Researcher: The target is the hydrogenase maturation factor HypA from Candidatus Micrarchaeota: MILLHEMHLASELIEEARREGDDICEIEAEVGELAPITCEELLEALGKLVDWQVRLSEKQACVKCGCGFAGRPSIVAREHDLVLFKCPKCGRVPKVLEGDAIILKAVLKGGK

The starting binder is a nanobody, numbered sequentially rather than by an antibody scheme: EVQLVESGGGLVQAGGSLRLSCVASGITISDAVMAWYRQPPGNERDWVATIYKRAVSYADSVKGRFTVSRDNAKNTLYLQMNSLEPEDTATYYCWDKDNDIWGQGTLVTVSS

The predicted pose of the binder on its target:
Amino acid sequence: MILLHEMHLASELIEEARREGDDICEIEAEVGELAPITCEELLEALGKLVDWQVRLSEKQACVKCGCGFAGRPSIVAREHDLVLFKCPKCGRVPKVLEGDAIILKAVLKGGK
Amino acid sequence: EVQLVESGGGLVQAGGSLRLSCVASGITISDAVMAWYRQPPGNERDWVATIYKRAVSYADSVKGRFTVSRDNAKNTLYLQMNSLEPEDTATYYCWDKDNDIWGQGTLVTVSS
């Protein structure tokens, strides 16, 4: 079952792709491990909304903490629209440098 | 009754390639969200790749090396695994998400 927020996120990605042009045949995107949707959830939503080829990949998160730690966060819990994480060194909530977004990487056009 | 049967596992040297197959019955895989998971010895089952319609997604650890595909005429899901590493040693399972059905698994051992 696909939740309403997953369809919304997929629709936003589709609209972003359409702003780059018409006659889309393929998109490529990265899904951060801290994003409020997983690759699998986004893939299913996109597959229901478009007939394009879609290539998604997971992107590991990178954080920077005031305690000096830099690297991958400790993921505490995942709900369908929320990811809880912390610095593995001190336990505080670190600043996310990357890995919390859905990023459109490529839009390919073609007439099939 | 839905059944999934994996095959193609075996012993391979590091840097080698294998192609895994998952023959499905009781479902039409072209309409299904299908996935590959793997369970390394003594560890939990890890997501590898998902396919739905023309959409594919990959875990960070396998992107660029593994390719998921299917042959709709044979109702068979494939995992092409290239540039294999000892860390890829695991029992590989195919999964039908909508029915929550797993195959029995096929063992892949990558020797150094």

Where does it sit?

Modeller: Its CDR2 pairs backbone to backbone with the target strand running from Gln53 to Lys59. Side chains from the CDRs and framework also meet the target helix spanning Cys39 to Lys48. All structures and binding outcomes here are computed, not measured. Each variant is compared with the template, the best design so far.

Researcher: Is the variant with Thr50Asn and Tyr52Asn a weaker or stronger partner for HypA?

Modeller: Far weaker, by prediction. In the template, both CDR2 residues touch target Leu43, and Tyr52 also lies against target Glu44, Gly47 and Lys48, hydrogen-bonding to the last. No reliable pose remains, perhaps because small polar asparagines cannot cover that helix.

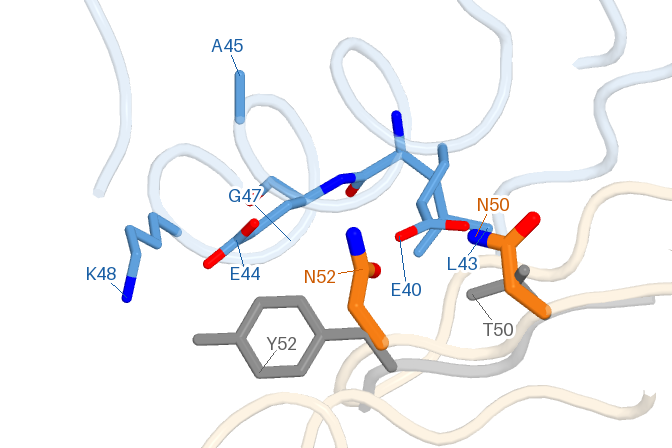
Thr50Asn and Tyr52Asn overlaid on the template pose near target Leu43 and Lys48, with old side chains gray, new ones orange and target residues blue. Each close-up shows one of several predicted models, with close polar atoms joined by dashes; some don't hold up in repeat predictions, and the text doesn't count them.

Researcher: Is Tyr52Met with Ser57Ile bad news for binding?

Modeller: Yes, very bad news in the prediction, with no dependable pose. Methionine removes the ring, while isoleucine may crowd the spot where CDR2's Ser57 meets target Cys39 and Leu56. Either could be responsible.

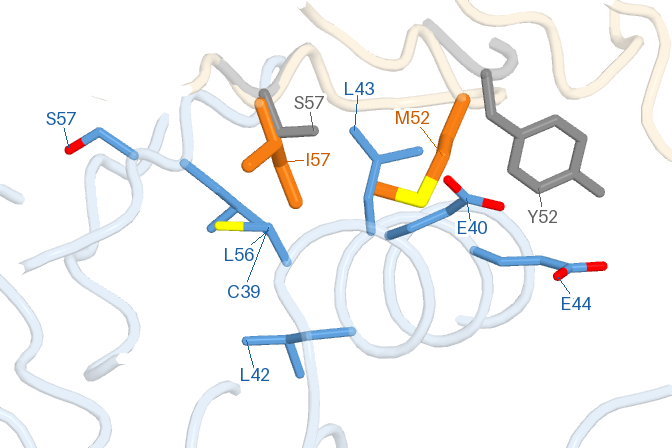
Tyr52Met and Ser57Ile overlaid on the template pose near target Cys39, Leu43 and Leu56.

Researcher: Could Tyr58Met with Trp95Arg boost binding?

Modeller: No, predicted binding falls. Binder position 58 keeps its backbone bond to target Leu56 but loses the one to Glu58. In CDR3, Trp95 only grazes target Glu40, and arginine finds no lasting partner. Binder Val56 also leaves target Arg55, although Thr50 gains a hydrogen bond to target Glu40.

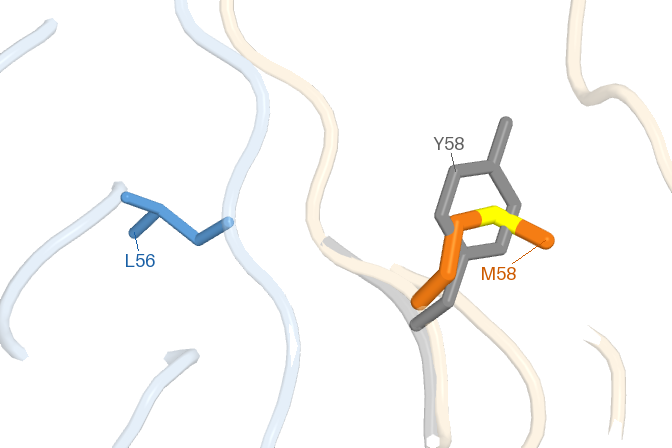
Tyr58Met beside target Leu56.

Researcher: Can Arg54Lys with Trp95Tyr be regarded as beneficial?

Modeller: Yes, it is predicted to be beneficial, and becomes the template. CDR2's Arg54 hydrogen-bonds to the backbone of target Asp51; lysine instead forms a salt bridge with that loop residue, while still resting against target Trp52 and Gln53. Tyr95 makes no stable contact, so the charge pairing is the likelier explanation.

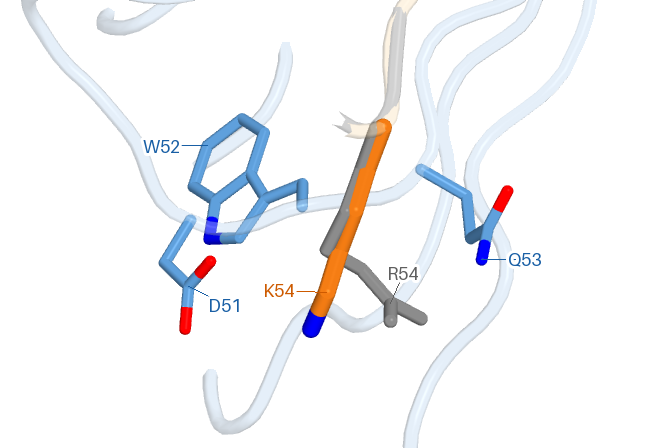
Arg54Lys beside target Asp51, Trp52 and Gln53.

Researcher: Does Thr50Ile with Lys97Asn make a weaker or stronger partner?

Modeller: Much weaker, the prediction suggests, with no trustworthy placement. Binder Thr50 touches target Glu40 and Leu43, and CDR3's Lys97 forms a salt bridge with target Glu44. Removing a hydroxyl and a positive charge may suit this acidic patch poorly.

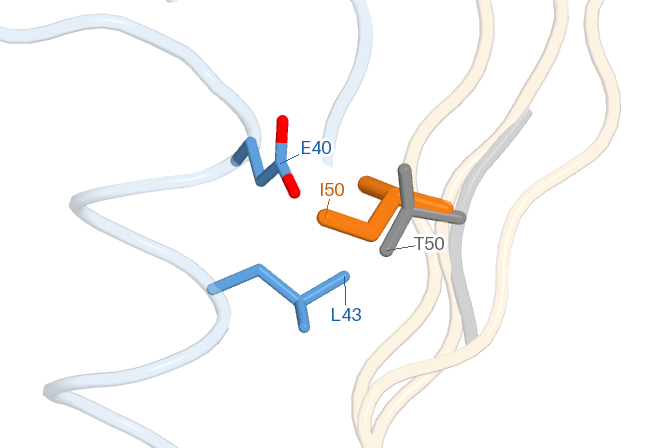
Thr50Ile overlaid on the template pose near target Glu40 and Leu43.

Researcher: Is Lys53Glu with Ser57Gln bad news?

Modeller: Yes, predicted binding drops sharply and the pose becomes uncertain. Binder Lys53 only brushes target Gly47 and Lys48, but reversing its charge near an acidic surface could hurt. Glutamine may also be too large for Ser57's place against target Cys39 and Leu56.

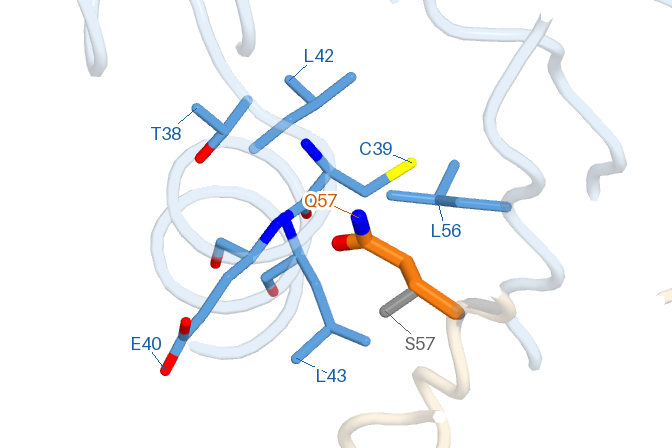
Ser57Gln overlaid on the template pose near target Cys39, Leu43 and Leu56.

Researcher: Could the reversion Tyr95Trp boost binding?

Modeller: No, binding is expected to stay level, so Tyr95 stays. Tryptophan regains only a glancing contact with target Glu40. This points to Lys54 as the source of the earlier gain.

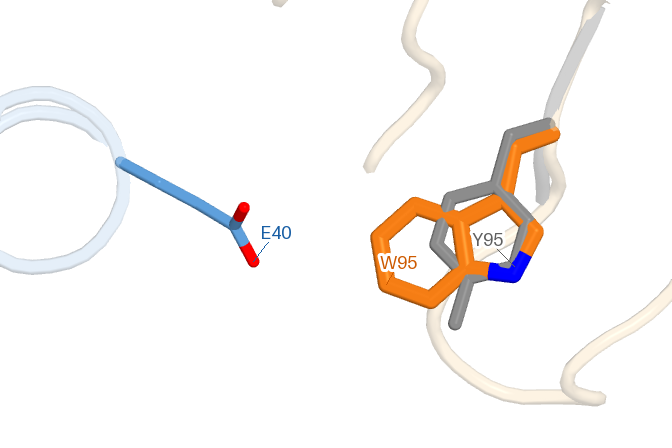
Tyr95Trp beside target Glu40.

Researcher: Is Lys54Arg with Val56Ser beneficial for engaging the target?

Modeller: No, it is inconsequential in the prediction. Arginine trades the salt bridge with target Asp51 for a bond to its backbone. Serine loses valine's contact with target Arg55 but keeps both backbone bonds. Given lysine's earlier advantage, the contacts don't explain the tie.

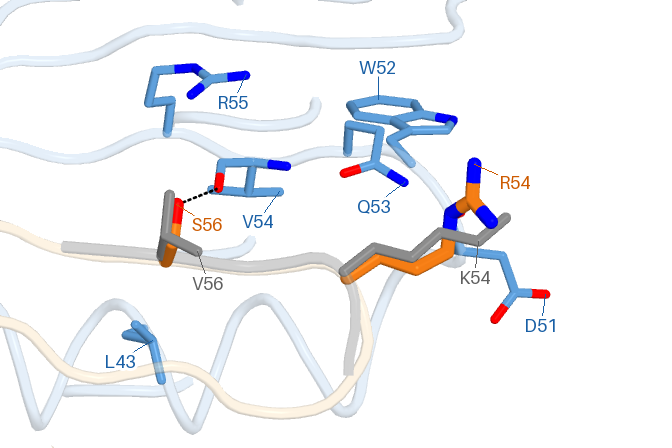
Lys54Arg and Val56Ser along target Asp51 to Arg55.

Researcher: Is the variant with Tyr52Arg and Val56Leu weaker or stronger?

Modeller: Weaker, as modelled, and it sits differently. Binder residue 52 leaves its helix contacts and merely skims target Glu20. Leu56 pairs with the backbone of target Val107 and Lys109, instead of Val54 and Leu56, and leans on target Leu108. Neither mutation can be singled out.

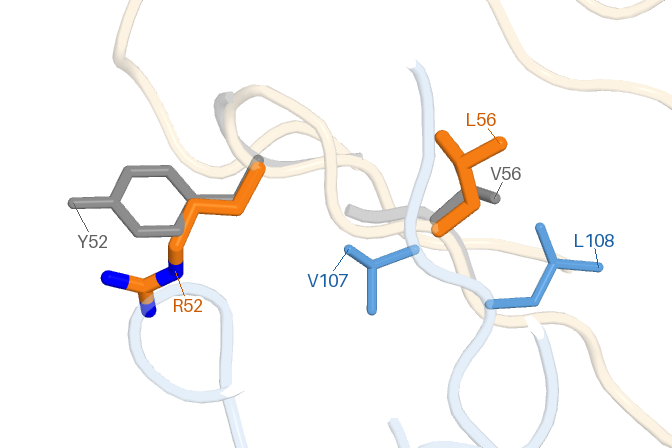
Tyr52Arg and Val56Leu, with the template overlaid on the new pose near target Val107 and Leu108.

Researcher: Is Tyr52Lys alone bad news?

Modeller: Yes, the predicted loss is large, and no convincing pose emerges. This isolates the tyrosine. Even with target Glu44 nearby, a flexible positive chain apparently cannot replace a broad ring lying over target Gly47, where the lack of a side chain leaves room.

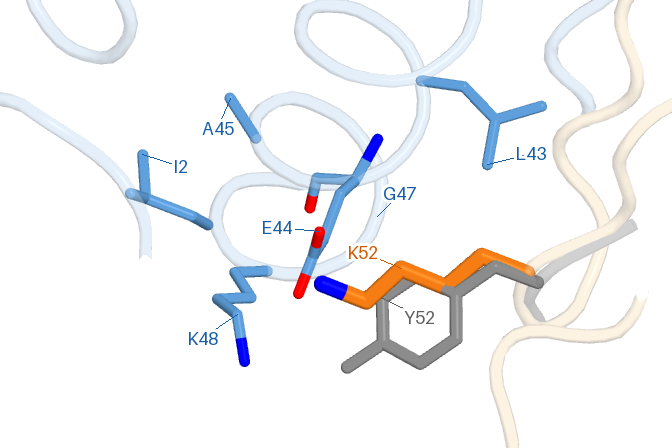
Tyr52Lys overlaid on the template pose near target Glu44, Gly47 and Lys48.

Researcher: Could Tyr52Leu with Ala55Glu boost affinity?

Modeller: No, computed binding falls steeply, leaving the pose unresolved. Besides losing the ring, the binder would put a charge where Ala55 meets target Leu43 and Val54, probably an unfavorably hydrophobic setting.

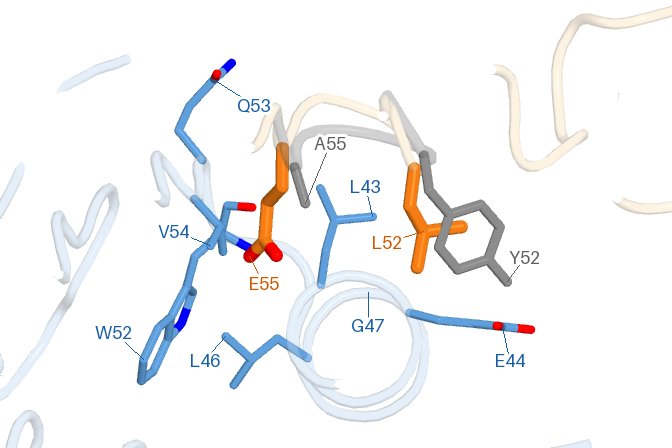
Tyr52Leu and Ala55Glu overlaid on the template pose near target Leu43, Gly47 and Val54.

Researcher: Can Ser57Ala be regarded as beneficial?

Modeller: Yes, the predicted benefit is large, and this becomes the template. Alanine keeps serine's contacts with target Cys39 and Leu56 and adds Leu43. The spot seems tight and nonpolar, so shedding a hydroxyl that is costly to bury may help. That also fits the losses in variants carrying bulkier isoleucine or glutamine here.

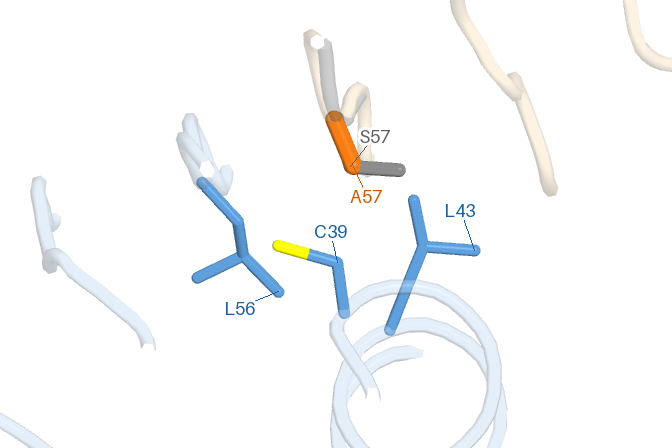
Ser57Ala beside target Cys39, Leu43 and Leu56.

Researcher: Is the Asp98Asn variant a weaker or stronger partner?

Modeller: Neither, by prediction, so Asp98 stays. Asparagine removes a negative CDR3 charge near target Glu44 but forms no consistent contact. The repulsion presumably costs little.

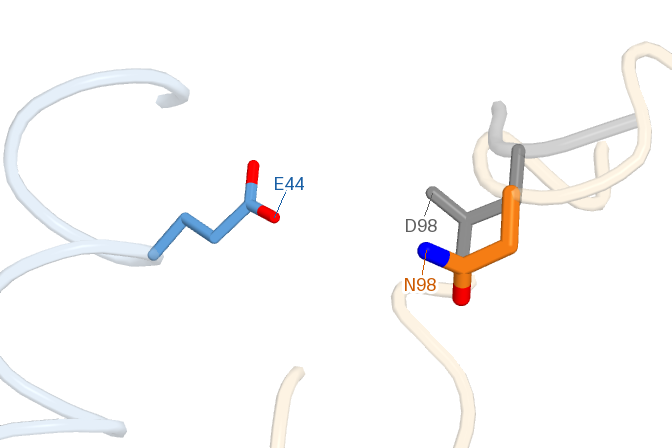
Asp98Asn near target Glu44.

Researcher: Is Ala55Thr bad news for binding?

Modeller: No, neither good nor bad in the prediction. Threonine retains alanine's contacts with target Leu43 and Val54 and also reaches Leu56. There seems to be room for modest growth without any reward, and the template keeps alanine.

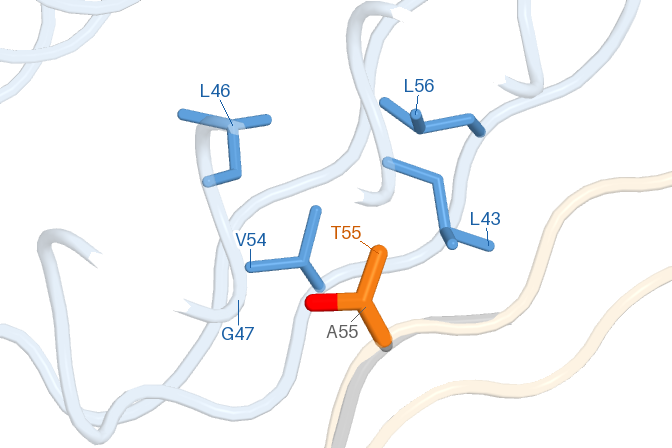
Ala55Thr beside target Leu43, Val54 and Leu56.

Researcher: Could Val56Pro boost binding?

Modeller: No, it is expected to reduce binding greatly. Proline still touches target Arg55, but it has no backbone amide hydrogen, and the bond to target Val54 disappears. Binder Lys54 also loses target Trp52 and its salt bridge with Asp51, while gaining a backbone bond to Gln53. Since the variant with serine here holds level, the backbone probably matters more than the side chain.

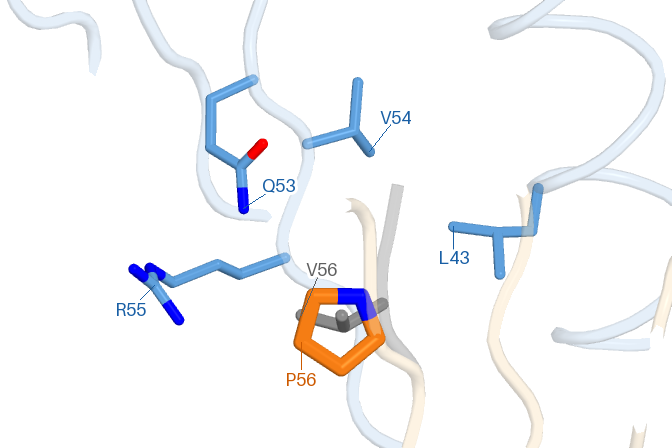
Val56Pro beside target Gln53, Val54 and Arg55.

Researcher: Can Tyr52Ile with Lys54Thr be considered beneficial?

Modeller: No, it is predicted to be highly detrimental, with no credible pose. The short, branched replacements probably reproduce neither the ring's coverage of the target helix nor lysine's reach to target Asp51, though their effects cannot be separated.

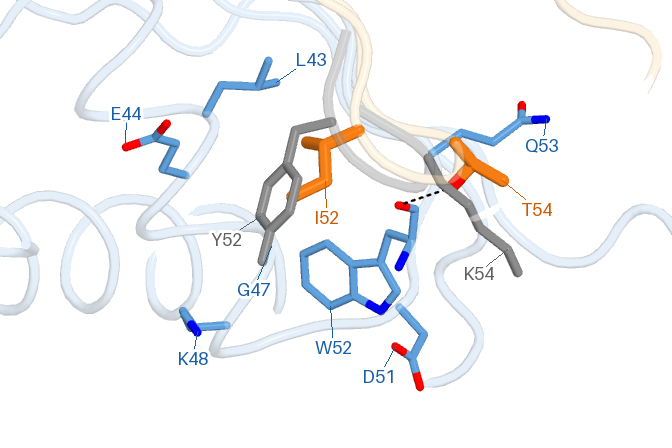
Tyr52Ile and Lys54Thr overlaid on the template pose near target Gly47, Lys48 and Asp51.

Researcher: Does Tyr52Leu with Val56Ala make a weaker or stronger partner?

Modeller: Weaker, according to the prediction. Leucine keeps target Leu43 and Glu44 but loses Gly47 and Lys48, including the hydrogen bond. Alanine preserves the strand pairing but gives up target Arg55, which binder Tyr58 now touches. Binder Thr50 also slips off target Leu43.

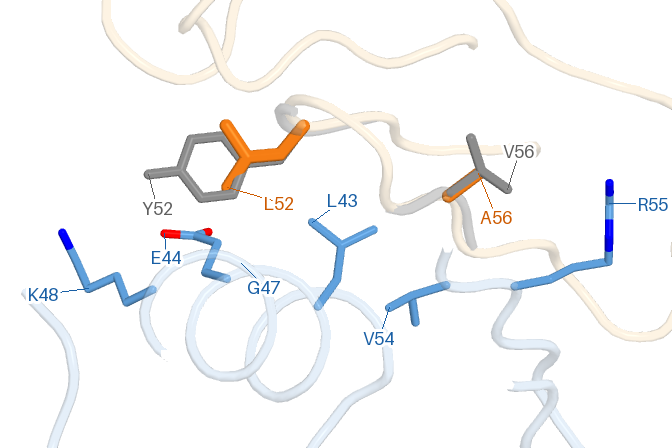
Tyr52Leu and Val56Ala near target Leu43, Glu44, Lys48 and Arg55.

Researcher: Which design is best overall?

Modeller: The one carrying Arg54Lys, Ser57Ala and Trp95Tyr, with a confidently modelled interface and far better predicted binding than the start: EVQLVESGGGLVQAGGSLRLSCVASGITISDAVMAWYRQPPGNERDWVATIYKKAVAYADSVKGRFTVSRDNAKNTLYLQMNSLEPEDTATYYCYDKDNDIWGQGTLVTVSS

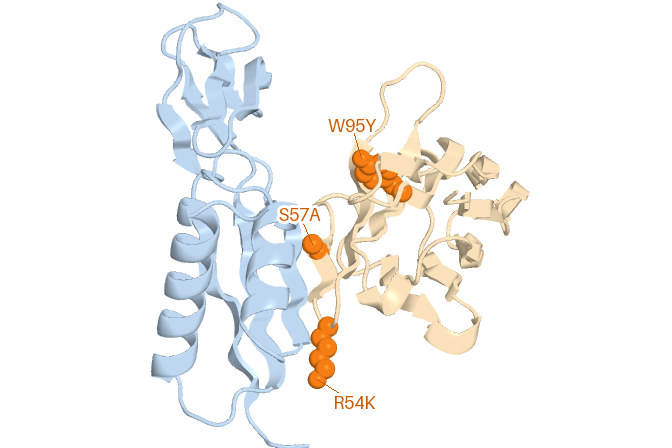
The final complex, with HypA pale blue, the binder pale orange and the side chains from Arg54Lys, Ser57Ala and Trp95Tyr as orange spheres.

Researcher: What does this target want from a binder?

Modeller: The predictions favor a CDR2 that pairs with the target strand through the backbone of binder positions 54, 56 and 58. They favor tyrosine at 52 across the target helix, alanine at 57 against target Cys39, Leu43 and Leu56, and probably lysine at 54 beside target Asp51. Binder position 55 accepts a small uncharged residue. Thr50 and Lys97 seem worth keeping near the target's glutamates, though the evidence covers them only as a pair.

They disfavor replacing Tyr52 or putting proline at 56 and, less certainly, bulk at 57 or negative charge at 53 and 55.